# Reading a nanobody interface on ribosomal protein bS6

A tryptophan, the only one in the target chain, lies among strands that mix hydrophobic and charged side chains. This is the site on small ribosomal subunit protein bS6, from a Clostridiaceae bacterium, faced by a 125-residue nanobody. All structures and binding outcomes here come from computation, and none has been measured.

Target sequence: MVMNKYETMYIISPTVDDEQGKALVEKFNNLISEHGELEKVEEWGRKKLAYEVQDQKEGYYVLLYFSANPEFPAELERNFKINENILKYLILNKED

Starting nanobody: DVQLVESGGGLVQPGGSLRLSCAASGRTDSIKVTGWFRQAPGKEREFVVAIYRGGSTWDAVSLEGRFTISRDNAKNTVYLQINSLRPEDTAVYYCASSTESPLALVEEEGGYDYWGQGTLVTVSS

The two are predicted to dock like this:
């Protein structure tokens, strides 16, 4: 049973209200927990780490740290892609 | 140690395109992420786009996908393709790299240990 370490960042559309946004965060936390070990969740909100001024183009940023088998990231990516409220995402394999 | 040298800056017209290069030397096999930042006159330096060793990329949302990063491993060179240039893209563009790849720091200057000297891009108004 091989477990690799991953980090993922995804951005929720600013048009999503707080209740729907919270539900999305819970959805992905649960998906990861069902397929691996969710190690840490960081909700950065509407701020980006690199820029202090992001009023024009913002989203709700979520960063997750997890371990899972190497086949799981493809499933996670598919779940991000089909969700119209996810503006963008990246799944980084820390073993690369 | 890693050394980075940018090139390809110059004067361009609005709507044009430009490709910047970031040539790396030294311990290039230790690089896990390479990114581009820019600093417009009177503004703070801001993140543009980065590429990880595995090929994944991350760009600043505010830039609307006009900036594409790529890598030529044989030449130890990372490229920044800038399309649909606008006067507000006028800036000094910096290449930066790190031997660590925390995603939390991808958009932060502090996530990058090695920096080039910058190359000036001027878009006529």
């Amino acid at each position: 049973m091989v477990m690799n370490k991953y980090e993922t960042m995804y951005i929720i559309s600013p048009t999503v209200d707080d209740e729907q946004g919270k539900a999305l965060v819970e959805k992905f936390n649960n998906l990861i927990s069902e397929h691996g070990e969710l190690e840490k969740v960081e909700e950065w909100g509407r701020k980006k780490l690199a820029y202090e001024v992001q009023d024009q183009k913002e989203g709700y940023y979520v960063l997750l740290y997890f371990s899972a088998n190497p086949e799981f990231p493809a499933e996670l990516e598919r779940n991000f892609k089909i969700n119209e409220n996810i503006l963008k995402y990246l799944i980084l394999n820390k073993e690369d | 140690d890693v050394q980075l040298v940018e090139s390809g800056g110059g004067l361009v017209q609005p709507g044009g395109s430009l490709r910047l290069s970031c040539a790396a030397s030294g311990r290039t096999d230790s690089i896990k992420v390479t990114g581009w930042f820019r600093q417009a006159p009177g503004k703070e330096r801001e993140f543009v786009v980065a590429i990880y060793r595995g090929g994944s990329t991350w760009d600043a949302v505010s830039l609307e996908g006009r900036f594409t990063i790529s890598r030529d491993n044989a030449k130890n060179t990372v490229y920044l393709q800038i399309n649909s240039l606008r006067p507000e893209d006028t800036a000094v563009y910096y290449c930066a790299s790190s031997t660590e790849s925390p995603l939390a720091l991808v958009e932060e200057e502090g996530g990058y240990d090695y920096w080039g000297q910058g190359t000036l891009v001027t878009v006529s108004s």

Numbering runs sequentially along each chain, without an antibody scheme. Substitutions are always in the binder, and each variant is compared with the parent sequence, the best design up to that point.

## CDR2 and the flank of CDR3

Problem: Binder Y52, in CDR2, rests against target L90 and L92. True or false: with Y52F, predicted binding falls below that of the parent sequence.

Solution: False; it improves, and Y52F is carried forward. F52 meets the same leucines, so losing the hydroxyl probably just suits their nonpolar surface.

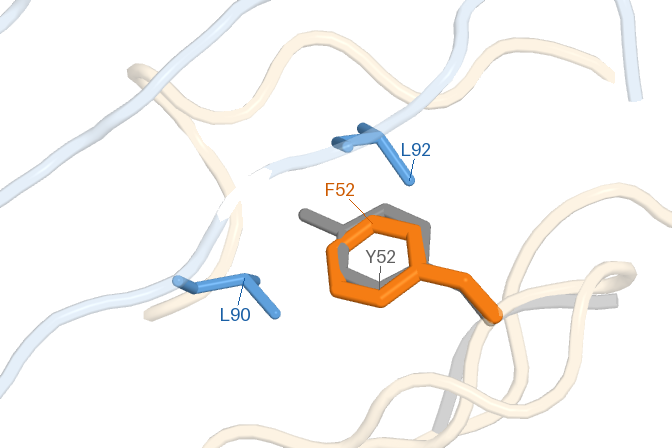
Y52F beside target L90 and L92, with the old side chain gray, the new one orange and target residues blue. Only one of the repeated predictions is pictured each time, with dashes for its possible hydrogen bonds; only those that persist from model to model count as bonds in the text.

Problem: Binder E108, in CDR3, makes no lasting target contact. True or false: E108D would boost predicted affinity.

Solution: False; it stays about level, and the parent sequence stands. D108 keeps the charge and is also unengaged, while binder V61 gains contact with target K88 to no evident benefit.

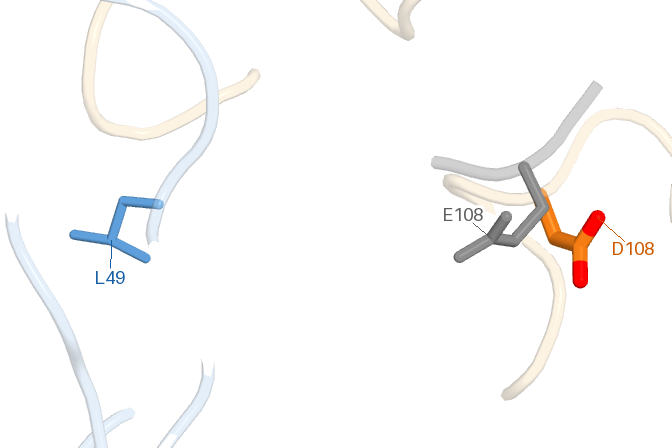
E108D with target L49.

Problem: In the binder, G54 grazes target D96, S56 grazes L90 and I91, D59 forms a salt bridge and backbone hydrogen bond with K88, and E107 is unengaged. Is G54R/S56W/D59Y/E107V predicted to be better, worse or tied?

Solution: Far worse, with no reliable placement on the target. Added CDR2 bulk and the loss of D59's charge are plausible but inseparable causes.

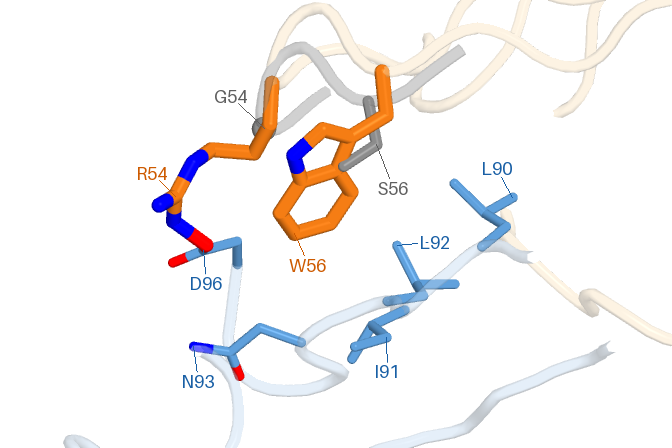
S56W and G54R near target L90, L92 and D96.

Problem: Binder F52 covers target L90 and L92, R53 brushes D96, and E107 is free. Binder L103 hydrogen-bonds through its backbone to target E7 and nestles among E7, T8, M9, L63 and L90. Does F52V/R53E/L103F/E107R raise, lower or preserve predicted binding?

Solution: It lowers it sharply, leaving no trustworthy model of the complex. Reshaping two hydrophobic contacts at once may spoil the fit, though the charge reversals could contribute.

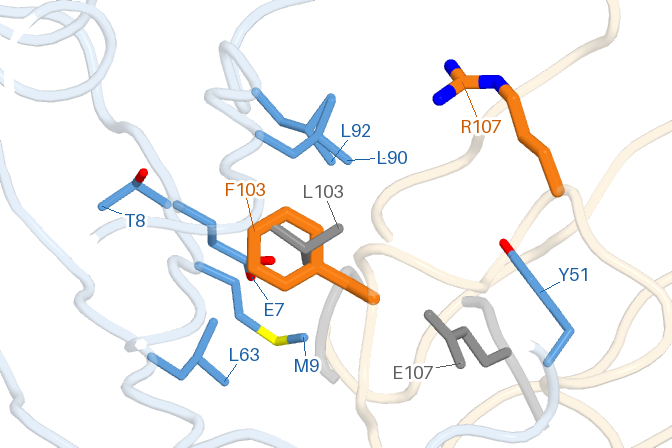
L103F and E107R with target E7, M9, Y51 and L90.

## CDR3 and CDR2 along the target strands

Problem: Binder R53 and S56 touch the target only lightly, S101 hydrogen-bonds to target K94, and P102 skims E7 and K94. Is the target expected to be bound less tightly after R53L/S56N/S101Y/P102D?

Solution: Yes, less tightly. N56 hydrogen-bonds to the backbone of target I91, and Y101 lies against L92 and K94. D102 hydrogen-bonds to target Y65 but brings negative charge close to E7, a repulsion that may outweigh these gains.

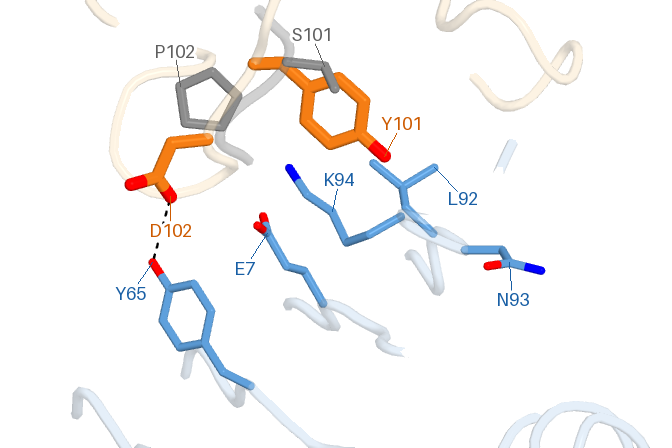
S101Y and P102D near target E7, Y65, L92 and K94.

Problem: Binder A104 sits against the target's tryptophan, W44. Is A104V predicted to strengthen or weaken binding?

Solution: To weaken it. V104 reaches target L63 as well as W44, but binder L103 loses contact with M9. The branched side chain may nudge its neighbour out of place.

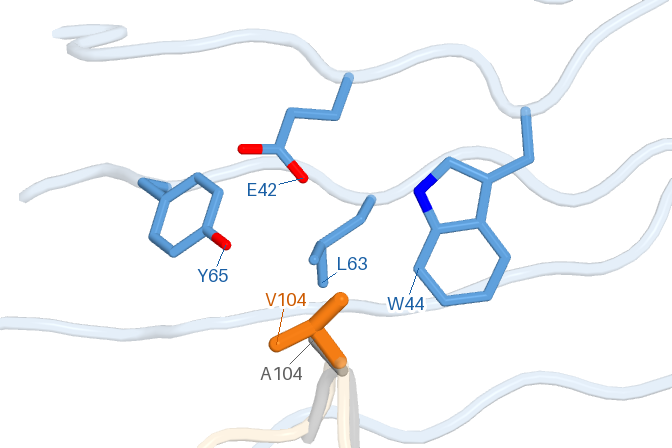
A104V among target E42, W44, L63 and Y65.

Problem: Binder S56 just reaches target L90 and I91. True or false: with S56E, predicted binding no longer matches the parent sequence.

Solution: False; it is about the same, and S56 stays. E56 lies along target L90 and L92 and hydrogen-bonds to the N93 backbone, but repulsion from nearby D96 may cancel the benefit.

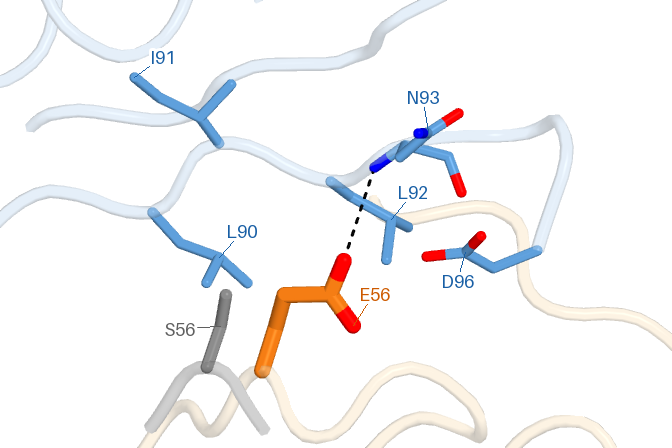
S56E beside target L90, L92, N93 and D96.

Problem: Binder G54 grazes target D96. True or false: G54E would increase predicted affinity.

Solution: False; it drops, although E54 meets target L92 and binder V61 meets K88. A long acidic side chain may be ill-suited to a spot between a leucine and an aspartate.

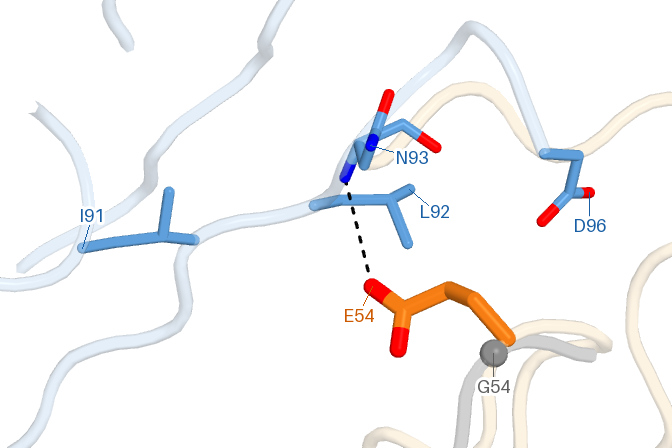
G54E near target L92 and D96.

Problem: Binder L105 has no persistent target contact. Which label fits the prediction for L105G: better, worse or tie?

Solution: Worse. G105 only skims target W44, and binder L103 loses contact with L90. Glycine probably loosens the loop, suggesting that a residue can matter without touching the target.

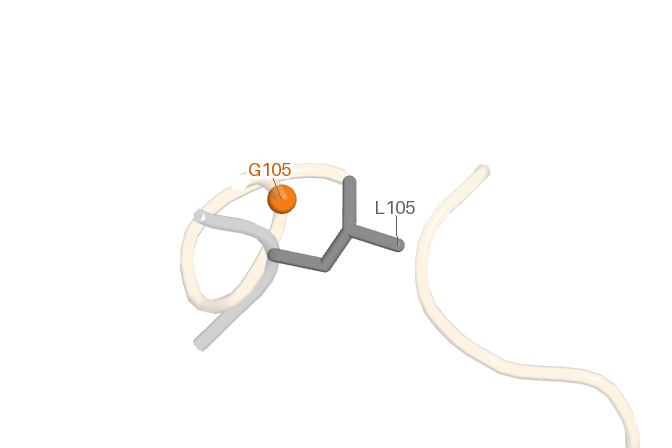
L105G, with no target residue close enough to draw.

## The edge around target E7, K94 and D96

Problem: Binder G54 brushes target D96, S101 hydrogen-bonds to K94, and P102 lightly touches E7 and K94. Consider G54S/S101H/P102T: does predicted binding rise, fall or hold?

Solution: It rises, and all three substitutions join the parent sequence. H101 keeps the backbone hydrogen bond to target K94 and spreads across L92, K94 and D96, while T102 hydrogen-bonds to E7. S54 still only brushes D96, and binder A104 eases away from W44. The new contacts at 101 and 102 are likely contributors, though neither is isolated here.

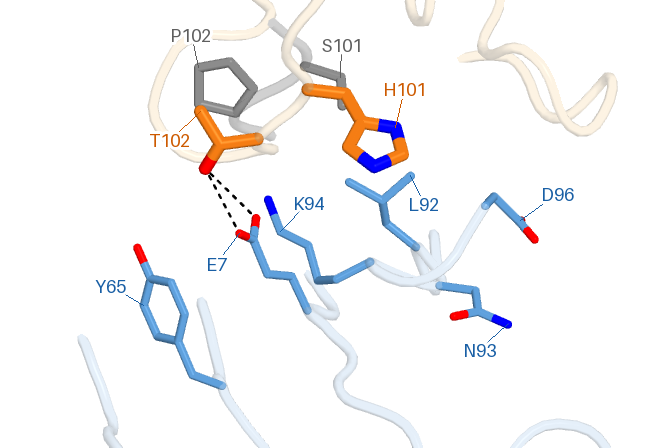
S101H and P102T with target E7, L92, K94 and D96.

Problem: Binder F52 covers target L90 and L92, D59 pairs with K88, H101 spans L92, K94 and D96, and L103 sits among E7, M9 and nearby leucines. Will modelled binding be less tight after F52L/D59R/H101N/L103W?

Solution: Yes, much less, and no dependable binding geometry emerges. Arginine could repel target K88 and tryptophan could overfill the space at 103, but neither explanation can be singled out.

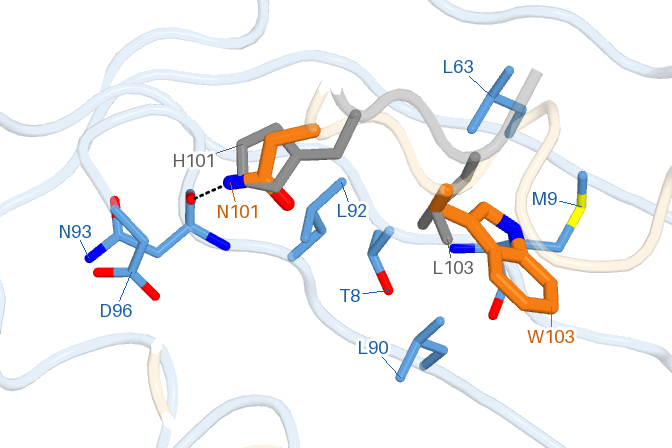
L103W and H101N near target M9, L63, L90 and L92.

Problem: Binder H101 lies across target L92, K94 and D96. Is H101E predicted to strengthen or weaken binding?

Solution: To weaken it. E101 retains only the backbone hydrogen bond to K94, and a new contact between binder S56 and target L90 does not compensate. The ring's broad contact appears useful, and an acid may be unwelcome near D96.

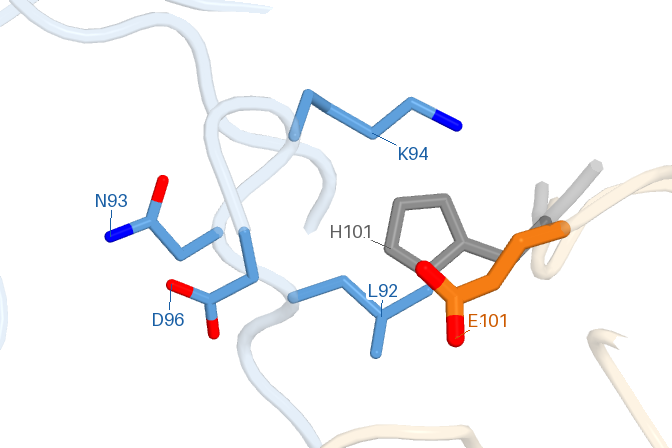
H101E beside target L92, K94 and D96.

Problem: Binder H101 covers target L92, K94 and D96, L103 sits by E7, T8 and M9, and A104 skims E7, W44, L63 and Y65. True or false: H101Q/L103V/A104Y is predicted to bind less well than the parent sequence.

Solution: True, by a wide margin, and the binder shifts on the target. Q101 gives up D96, V103 gives up T8, and Y104 presses against W44 and L63. Less bulk at 103 beside more at 104 may unseat the loop.

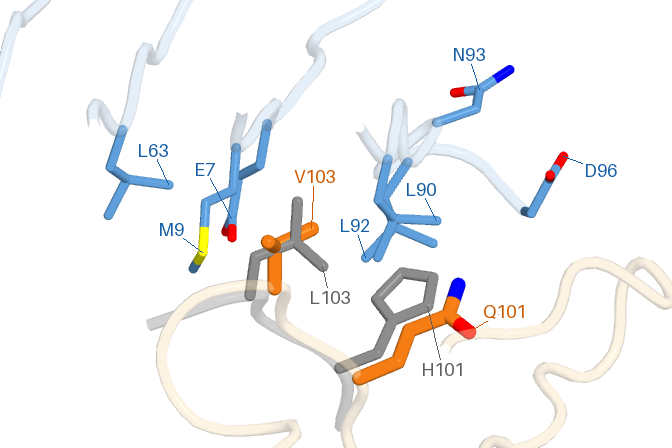
L103V and H101Q with target E7, M9, L90 and L92.

Problem: Binder S54 brushes target D96, D59 bridges to K88, and T102 hydrogen-bonds to E7. True or false: S54D/D59N/T102D would boost predicted affinity.

Solution: False; it declines. N59 keeps the backbone hydrogen bond to target K88 but loses the salt bridge, and D102 again reaches Y65 while sitting near the like-charged E7. D54 makes only slight contacts, and binder H101 trades D96 for a hydrogen bond to E7. Poorer charge matching is a plausible cause.

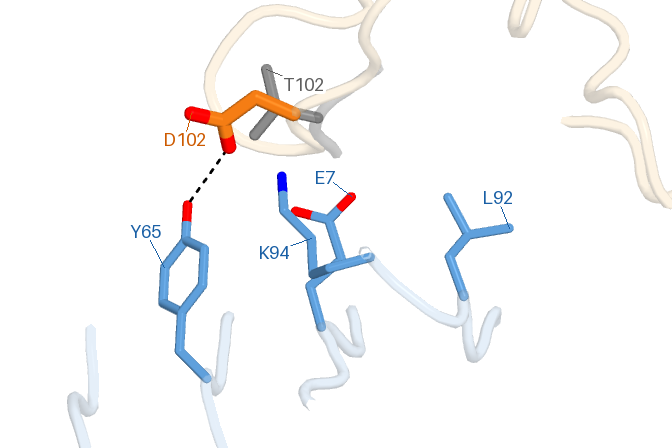
T102D near target E7 and Y65.

## From target W44 across to K88

Problem: Binder D29 and V33, in CDR1, and L105 have no stable target contacts, while A104 skims target E7, W44, L63 and Y65. Tag the prediction for D29S/V33L/A104R/L105I as better, worse or tie.

Solution: Better, and all four substitutions are carried forward. R104 forms a salt bridge with target E42 and a hydrogen bond with Y65, despite lying near the positive K40. Binder S56 gains target L90, while L103 loses L63. The other new residues stay off the target, making R104 the likeliest contributor, though indirect effects remain possible.

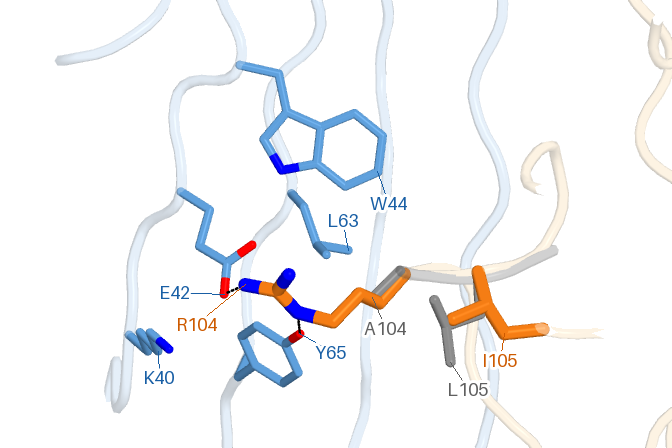
A104R and L105I with target K40, E42, W44 and Y65.

Problem: Binder R53 is now unengaged, T102 and L103 hydrogen-bond to target E7, and R104 bonds to E42 and Y65. Does R53D/T102N/L103I/R104F raise, lower or preserve predicted binding?

Solution: It lowers it greatly. I103 keeps leucine's contacts and D53 stays clear, but N102 loses the bond to target E7, and F104 trades its polar partners for W44. Those lost polar interactions may explain the fall.

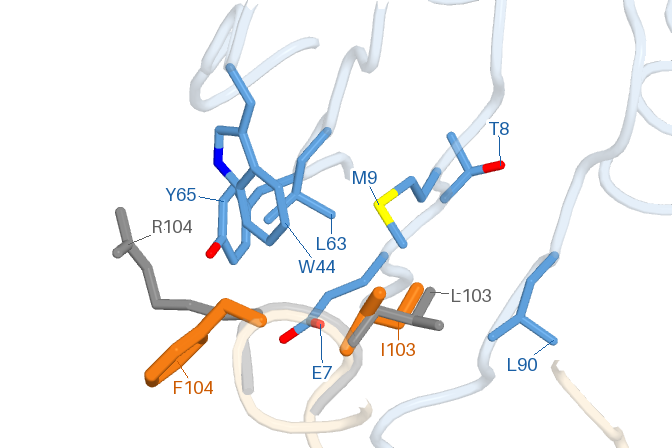
L103I and R104F with target E7, M9, W44 and Y65.

Problem: Binder R53 is free, S56 rests on target L90, T57 grazes it, and L103 contacts E7, T8, M9, L90 and L92. Is the target predicted to be held less tightly after R53Y/S56G/T57D/L103F?

Solution: Yes, far less tightly. F103 keeps those contacts and adds target L63, G56 and D57 only brush L90, and binder H101 no longer lies against K94. These modest changes do not explain so large a drop.

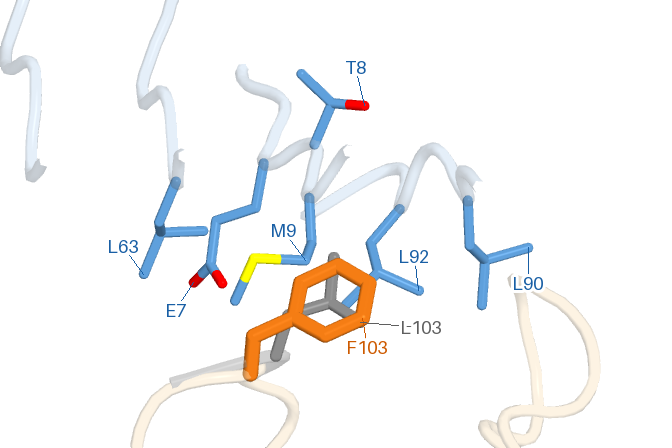
L103F among target E7, M9, L63, L90 and L92.

Problem: Binder W58, in CDR2, spreads over target M9, I11, K88, Y89 and L90. Is W58R predicted to strengthen or weaken binding?

Solution: To weaken it. R58 makes only glancing contacts, and binder D59 loses its backbone hydrogen bond to target K88, though binder S62 gains Y51. The broad indole probably both covers this largely hydrophobic patch and steadies its neighbour.

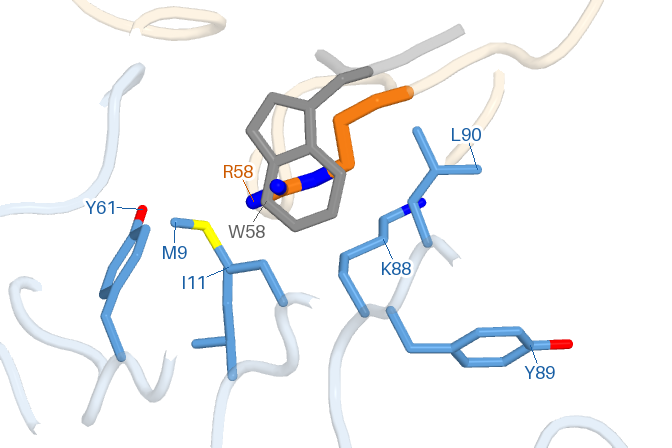
W58R over target M9, I11, K88 and L90.

## What the site asks of a binder

The best design overall is Y52F/G54S/S101H/P102T/D29S/V33L/A104R/L105I. It is predicted to bind far better than the starting nanobody, with a confidently modelled interface.

Final nanobody: DVQLVESGGGLVQPGGSLRLSCAASGRTSSIKLTGWFRQAPGKEREFVVAIFRSGSTWDAVSLEGRFTISRDNAKNTVYLQINSLRPEDTAVYYCASSTEHTLRIVEEEGGYDYWGQGTLVTVSS

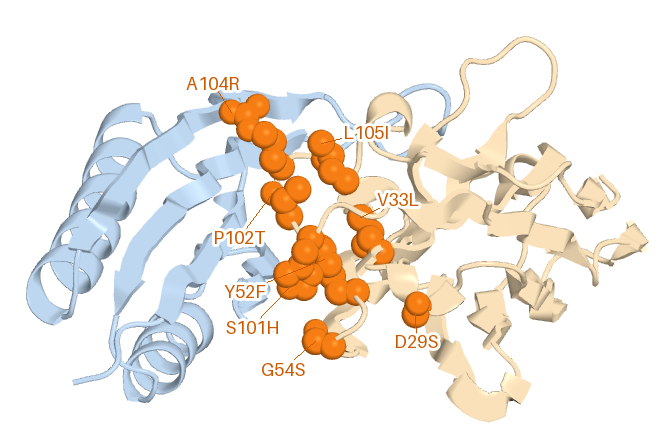
The final complex, with the target pale blue, the binder pale orange and side chains that differ from the start as orange spheres.

The predictions favor a hydrophobic centre: binder F52 on target L90 and L92, W58 over M9, I11 and L90, and L103 beside M9 with its backbone bonded to E7. Every variant replacing L103 fares far worse, although each includes other substitutions.

Around that centre, they favor matched polar partners: binder D59 for target K88, a histidine at 101 along L92 and K94, a neutral hydrogen-bonding T102 for E7, and a long, positive R104 for E42 and Y65. In the final model, binder E107 also hydrogen-bonds to target Y61, and E108 pairs with K47.

They disfavor acids at binder positions 54, 101 and 102, near target D96 and E7, along with larger hydrophobic side chains at 104, glycine at 105 and arginine in place of W58.